User: The target is N-glycosidase YbiA, from Bacteria, and the binder is a small three-helix protein.
Target sequence: MQDTIINFYSTSDDYGDFSNFAAWPIKVDGKTWPTSEHYFQAQKFLDEKYREEIRRVSSPMVAARMGRDRSKPLRKNWESVKEQVMRKALRAKFEQHAELRALLLATAPAKTG
Starting binder sequence: MKKIILKKFKKLLKKLKKLMKKYFEELGATTAEEKIDALVKANAEFYYNSPDGEEFIDLGEKLWDMQ

The predicted pose of the binder on its target:
């Protein structure tokens, strides 16, 4: 019953930790982001105040909802850069959390030699 | 009910995990960079191209508020 929020991302395998919503903080662009989802959603917007609002919410679900708010203008080139933004966030996540990187490399397929 | 919401949320997590495995296999992803590329694809399909992403976020927010 304790830690219920943390546990609903938990599974019988390691793939839950690979979710953008899993609570593995990342440092990107000189700031700490509670999840890769926070970073991804904030990058949709040029408004620094709104980016900070997204970074500061504790819930990645709230961050995702804020990223769907169409009352604020999206970055004009968002569709062309969004995969690069996600890749940057995920690279930081797996570089900064060595145990996650090891879990990622342990998944199939594995390098054969 | 919290139990019903959690069950639905876990079902959607299984769908996302299946997509991750699918793209790891389809791309033959063995290095960290290749697996990250696969995760980018899995996240895009789950969140951008299906109603599952919106439902996942709605259910997750409900669970977050219930703790």
């Amino acid at each position: 019953m304790q830690d219920t929020i943390i546990n609903f991302y938990s599974t019988s395998d390691d793939y839950g930790d690979f979710s953008n919503f899993a609570a593995w903080p990342i440092k990107v662009d000189g700031k700490t982001w509670p999840t890769s989802e926070h970073y991804f959603q904030a990058q949709k917007f040029l408004d620094e105040k709104y980016r900070e609002e997204i970074r500061r919410v504790s819930s990645p679900m709230v961050a995702a909802r804020m990223g769907r708010d169409r009352s604020k203008p999206l970055r004009k080139n968002w569709e062309s850069v969004k995969e690069q933004v996600m890749r940057k966030a995920l690279r930081a996540k797996f570089e900064q959390h060595a145990e996650l990187r090891a879990l990622l490399l342990a998944t199939a397929p594995a390098k054969t030699g | 009910m919290k139990k019903i919401i959690l069950k639905k949320f876990k079902k959607l997590l299984k769908k996302l995990k299946k997509l991750m495995k699918k793209y790891f296999e389809e791309l033959g992803a063995t290095t960290a960079e290749e697996k990250i590329d696969a995760l980018v694809k899995a996240n895009a399909e789950f969140y951008y191209n299906s109603p599952d992403g919106e439902e996942f976020i709605d259910l997750g927010e409900k669970l977050w508020d219930m703790q």
Every structure and every verdict on binding here is computed, not measured at the bench. Are I36P and E54R, made together, an upgrade over this first template for binding?

Model: No, the pair is predicted to be a downgrade, so the template stays as it is. I36, in the binder's helix 2, rests against the target's L90 and F94; P36 touches L104 instead. E54, in helix 3, only grazes the target's R68, and R54 presses against it. That sets two positive charges close together, which may contribute to the loss. Elsewhere, the binder's D58 gives up its salt bridge with the target's R65.

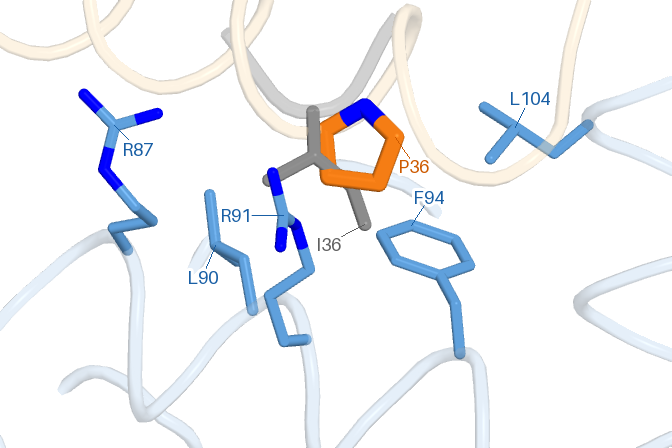
Close-up of I36P, with the old side chain in gray, the new one in orange and the target's R87, L90, R91, F94 and L104 in blue. In every panel, a dashed line is a polar contact in that particular model; the text goes by what most predictions agree on, which may be fewer bonds.

User: What is the likely consequence of K21F/G28L/Q67D for target engagement?

Model: Probably weaker engagement, by a plain margin, so the template is unchanged. K21, in helix 1, lies against the target's Y15, and F21 touches both Y15 and T107. The other two sites lose what little they have: G28, in the loop after helix 1, brushes P109, and Q67, at the tail, brushes T4 and I5, but L28 and D67 hold no steady contact. Binder residues L6, F24 and T30 also lose contacts, with F8, Y15 and P109 respectively. Those scattered losses may outweigh the gain at 21.

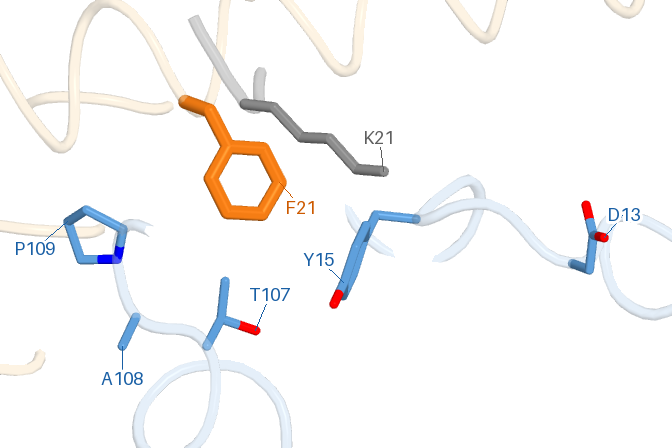
Close-up of K21F beside the target's D13, Y15, T107, A108 and P109.

User: In what direction, if any, would I36F/L63M move binding?

Model: Downward, and by a large margin in the prediction; the template stays. F36 keeps the target's F94 and reaches R91 and L104, but leaves L90. M63, in helix 3, settles against F8, where L63 touches I5 and F8 only lightly. Meanwhile the binder's N43 loses its hydrogen bond to N20, and K35 loses one to T107. The phenylalanine ring may simply be too bulky for the place I36 fills, though the paired substitution leaves that unproven.

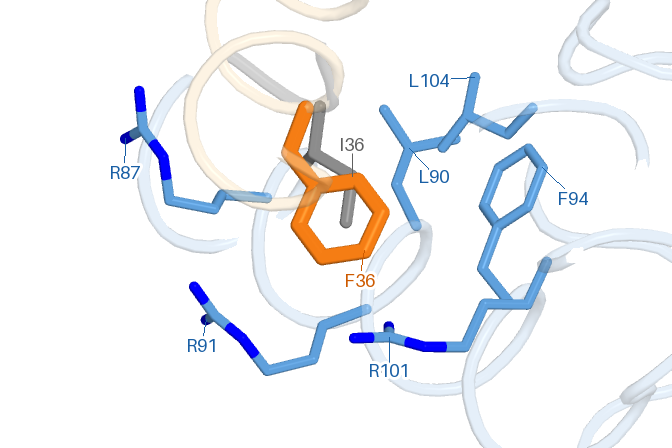
Close-up of I36F beside the target's R87, L90, R91, F94, R101 and L104.

User: Does the T30W/Q67L design retain less affinity for the target than the template?

Model: Yes, it is predicted to retain less, and the template holds. T30, in the loop between helices 1 and 2, touches the target's P109, A110 and K111. The much larger W30 keeps A110 and K111 but loses P109. At the tail, L67 gains contact with F8, while the binder's L6 loses that same residue. F24 also parts from T107. The added size at 30 seems to bring no compensating contact.

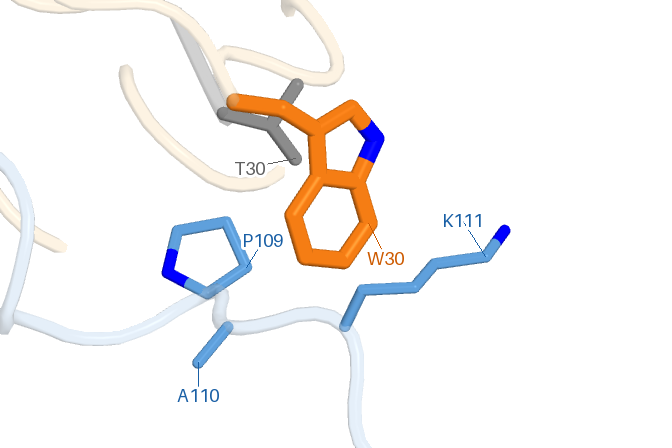
Close-up of T30W beside the target's P109, A110 and K111.

User: Would E33I/L63E make this a weaker binder of the target?

Model: Not weaker, just about equivalent by prediction, so nothing is carried forward. E33, in helix 2, forms a salt bridge with the target's R91 but also sits near E95, a like charge. I33 makes only slight contact with R91. E63 still grazes I5, and the binder's W64 loses I5 and S58. One possible reason for the level result is that I33 removes an unfavorable charge pairing along with a favorable one.

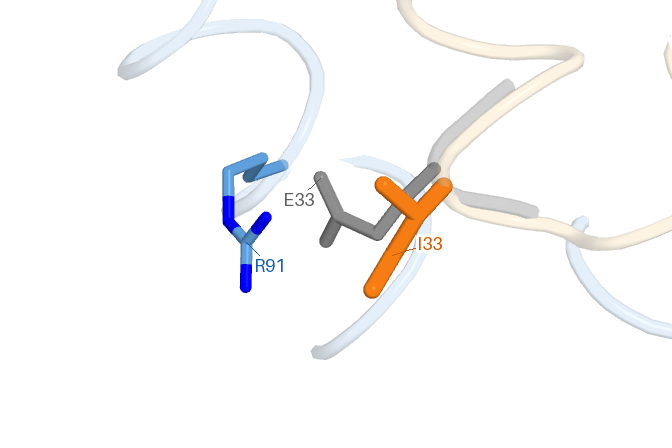
Close-up of E33I beside the target's R91.

User: Is A29R/E33M/L63I expected to increase the affinity of the binder for the target?

Model: No; a large decrease is expected, and the template stays. M33 lies against the target's R91 but cannot form the salt bridge. R29, in the loop, touches P109 as lightly as A29 does, while I63 makes firmer contact with F8. The clearest loss is next door to R29: the binder's T30 lets go of P109, A110 and K111 together. The contacts don't show which substitution is responsible.

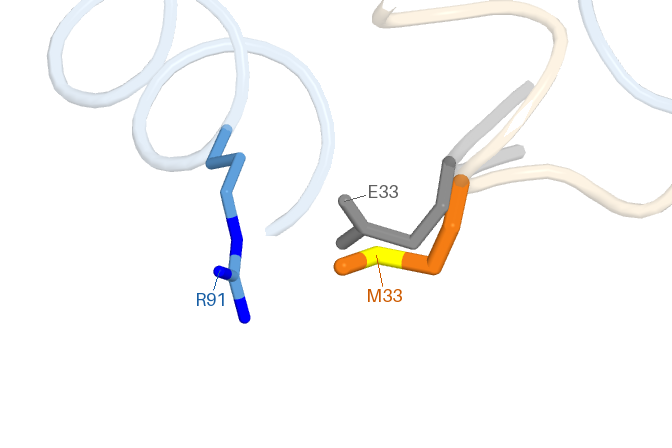
Close-up of E33M beside the target's R91.

User: Is K17W/E33D/W64Y an upgrade over the template for binding?

Model: No, it's predicted to be a sideways move, and the template is kept. In helix 1, K17 hydrogen-bonds to the target's T11 and touches Y15; W17 touches Y15 and T107. D33 keeps the salt bridge with R91. In helix 3, W64 covers I5, S58, S59 and P60, while Y64 keeps I5 and S59 and hydrogen-bonds to S58. Keeping an acid at 33 and an aromatic ring at 64 may help explain why little changes.

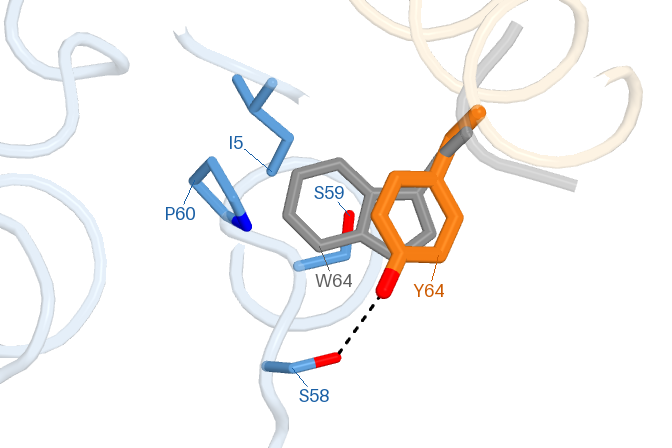
Close-up of W64Y beside the target's I5, S58, S59 and P60.

User: And the likely consequence of M20Y/A44F for target engagement?

Model: Probably stronger engagement, by a plain margin. Y20, in helix 1, touches the same target residues as M20: Y15, F18 and S19. The larger difference is in helix 2, where A44 has no steady contact and F44 meets F40, K82, E83 and M86. The likely reason is that F44 adds nonpolar contact with F40 and M86, though the two substitutions aren't separated. Both carry forward, so the template now has Y20 and F44.

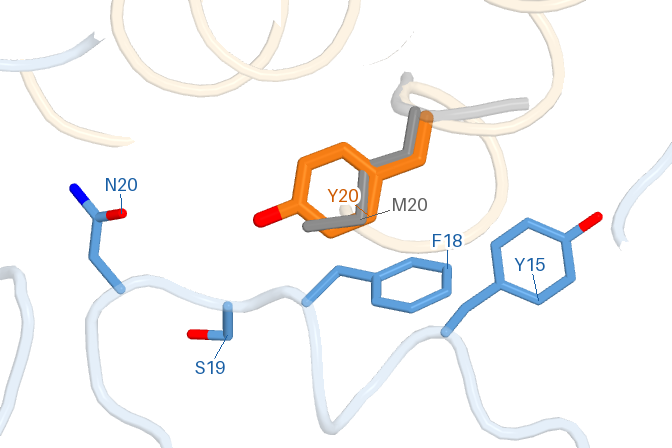
Close-up of M20Y beside the target's Y15, F18, S19 and N20.

User: From that new template, which way would T31M/K35Y/Y47R move binding?

Model: Downward, by a large margin in the prediction, so Y20 and F44 stay in an otherwise unchanged template. The model cannot place this design reliably on the target, so its new contacts can't be read. What is at stake is clear, though. K35 hydrogen-bonds to the backbone of the target's L104, T107 and P109 and to T107's side chain. Y47 hydrogen-bonds to S19 and lies against F21, while T31 merely grazes L105. Losing lysine's positive charge at 35 may matter, but three substitutions change at once.

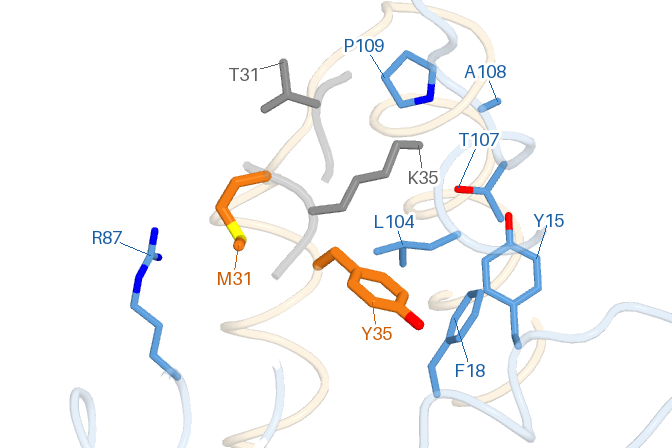
K35Y and T31M, with the variant laid onto the earlier design's pose, beside the target's Y15, F18, R87, L104, T107, A108 and P109.

User: Does F9Y/E33D/L63Y retain less affinity than the template?

Model: Yes, it is expected to retain less, and the template stands. In helix 1, the binder's Y9 touches the same target residues as F9 does: F8, Y9 and M61. D33 keeps the salt bridge with R91 but not the broader contact. Y63 adds T4 to F8. Elsewhere, the binder's L13 loses the target's Y9, and Q67 loses I5. A polar hydroxyl at position 9, amid mostly nonpolar neighbors, may be unwelcome.

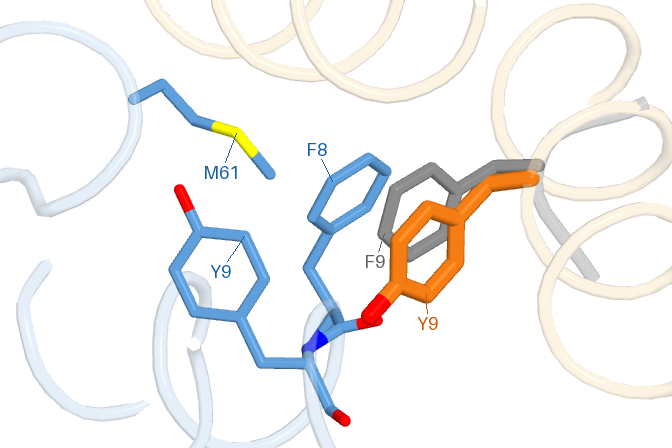
Close-up of F9Y beside the target's F8, Y9 and M61.

User: Would K17L/F24M/Q67F turn this into a weaker binder?

Model: Yes, a weaker binder, by prediction, and the template doesn't change. K17 now has a salt bridge with the target's D13, a hydrogen bond to T11 and contact with Y15; L17 keeps only Y15. F24, also in helix 1, touches Y15, F18 and T107, whereas M24 touches T107 and A108. F67 gains F8 but gives up Q67's contacts with T4 and I5, including a hydrogen bond to I5's backbone. Losing the aromatic ring at 24, near Y15 and F18, is one plausible cost.

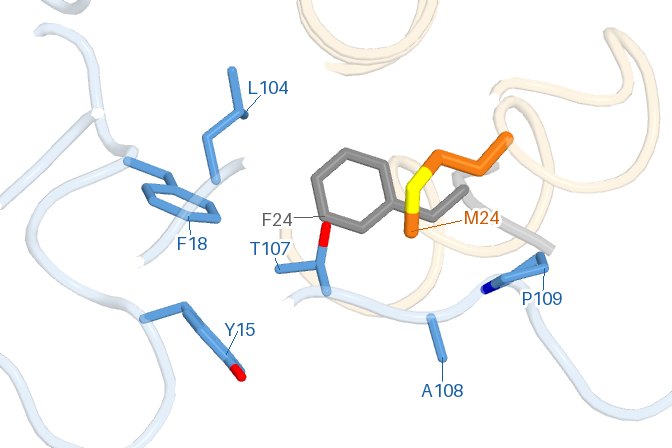
Close-up of F24M beside the target's Y15, F18, L104, T107, A108 and P109.

User: Is E33V/F44Y expected to increase affinity?

Model: No; a decrease is expected, so E33 and F44 remain. Y44 keeps all of F44's neighbors, F40, K82, E83 and M86, and adds a hydrogen bond to the backbone of K82. V33 barely meets the target's R91 and loses the salt bridge. That is the visible loss, but I33 comes out level in another combination, so the cause stays open.

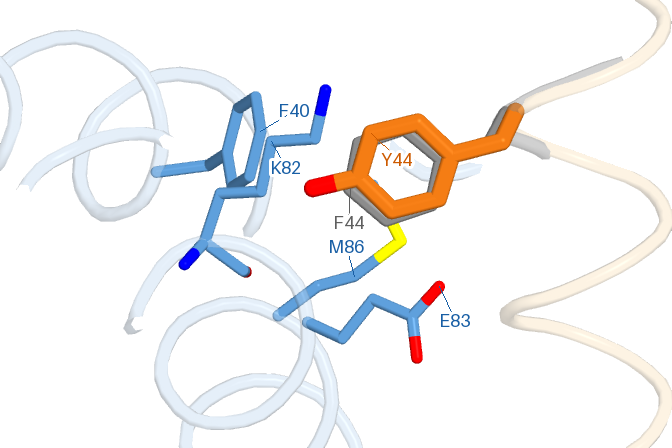
Close-up of F44Y beside the target's F40, K82, E83 and M86.

User: Is I36V/L63D an upgrade over the template?

Model: No, it's predicted to be a downgrade, and the template is kept. V36 still touches the target's L90 and F94 but no longer R91, which I36 reaches in this template. D63 trades F8 for T4 and I5, with a hydrogen bond to I5's backbone. The binder's N43 also loses M86. Valine's smaller side chain may fill the site less well.

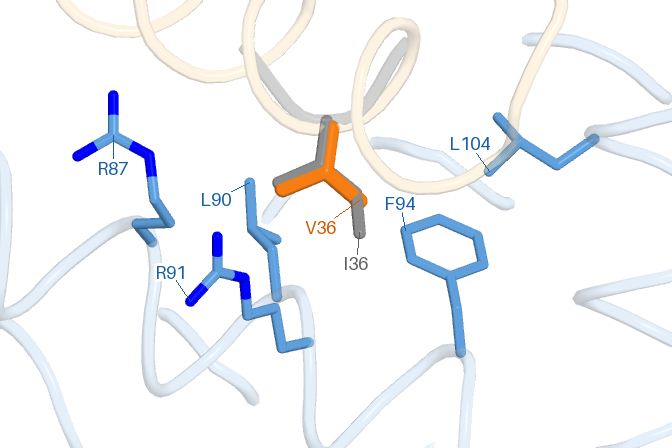
Close-up of I36V beside the target's R87, L90, R91, F94 and L104.

User: What would K21L/L39Y/N43L probably do to target engagement?

Model: Probably weaken it, so the template stays. L21 swaps the target's Y15 for A108 and P109. In helix 2, Y39 keeps L39's contacts with F18, L90 and F94 and adds hydrogen bonds to the backbone of F18 and S19. N43 hydrogen-bonds to N20 and touches M86; L43 keeps M86 and gains L90. Leucine cannot make that hydrogen bond to N20, which may count against it.

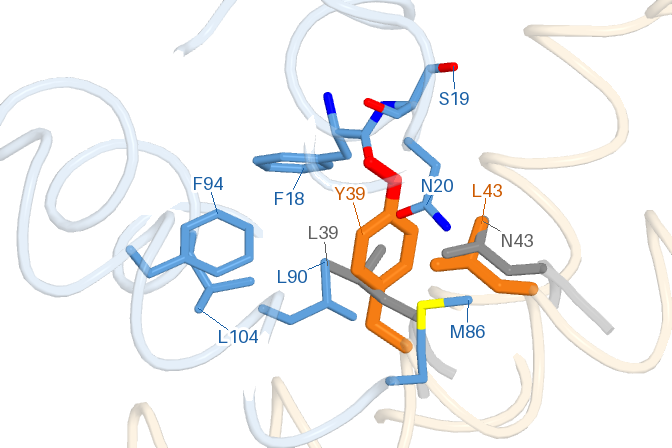
Close-up of L39Y and N43L beside the target's F18, S19, N20, M86, L90, F94 and L104.

User: In what direction would L39I/N43H/G60A move binding?

Model: Upward, by a plain margin in the prediction. I39 keeps the target's F18, L90 and F94. H43 keeps the hydrogen bond to N20 and the contact with M86, and adds S19, N20 and L90 as close neighbors. In helix 3, A60 settles against M61, which G60 only grazes. Histidine's mix of polar groups and ring surface may suit position 43, though the three aren't tested apart. All three join Y20 and F44 in the template.

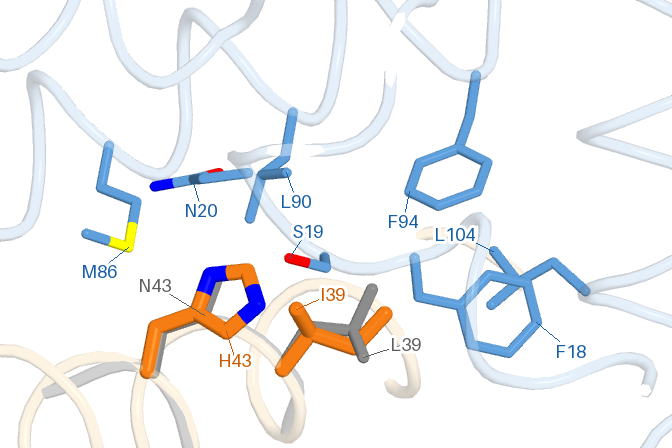
Close-up of N43H and L39I beside the target's F18, S19, N20, M86, L90, F94 and L104.

User: Does G28N/K35L retain less affinity than this template?

Model: Yes, it is predicted to retain less, and the template stays. L35 touches the target's L104, L105 and A108 but loses every hydrogen bond K35 makes to L104, T107 and P109. N28 has no steady contact, and the binder's T30 drops P109 and A110. The likely reason is that leucine has no polar group to replace lysine's.

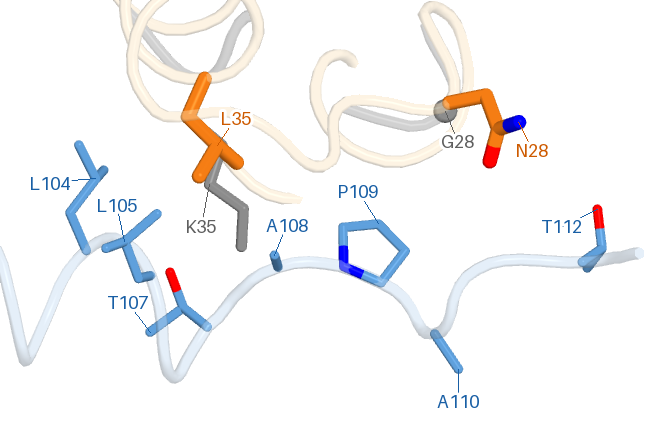
Close-up of K35L and G28N beside the target's L104, L105, T107, A108, P109, A110 and T112.

User: Which design is the best overall, then?

Model: The current template, which is the start plus M20Y, L39I, N43H, A44F and G60A. It is predicted to bind better than the start.
Final binder sequence: MKKIILKKFKKLLKKLKKLYKKYFEELGATTAEEKIDAIVKAHFEFYYNSPDGEEFIDLAEKLWDMQ

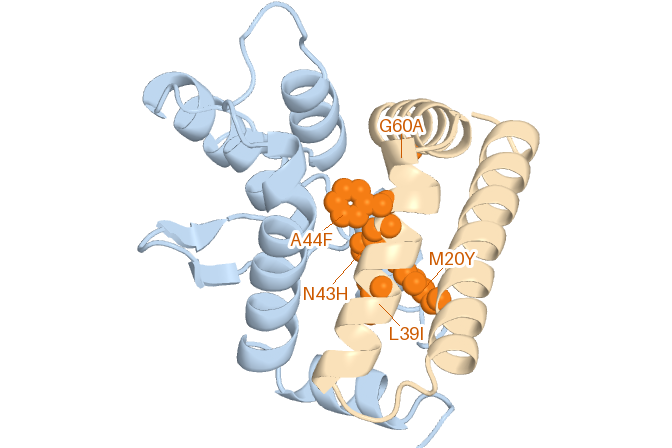
The whole final complex, with the target in pale blue, the binder in pale orange and the side chains that differ from the start as orange spheres.

User: What does this target want from a binder?

Model: The predictions favor a helix 2 that combines nonpolar, polar and charged contacts. Isoleucine suits position 36, against the target's L90, R91 and F94; proline, phenylalanine and valine all fare worse there, each alongside another substitution. Isoleucine at 39, histidine at 43 and phenylalanine at 44 belong to the best design. Keep lysine at 35 for its hydrogen bonds around L104 to P109, since both replacements come out worse.

The target's arginines call for acids: D37 faces R87, E54 faces R68 and E61 faces R65. E33 pairs with R91, but its replacements give level or worse results in mixed company, so its value is less certain.

On helix 1, the predictions favor aromatic side chains at 9, 20 and 24, and on helix 3 at 64. A modest threonine suits the loop at 30.

Avoid placing positive charge against R68, trading K35's polar contacts for nonpolar bulk, or judging a substitution by its own new contacts while its neighbors lose theirs. Positions 17 and 63 remain unresolved, because their substitutions always arrive with others.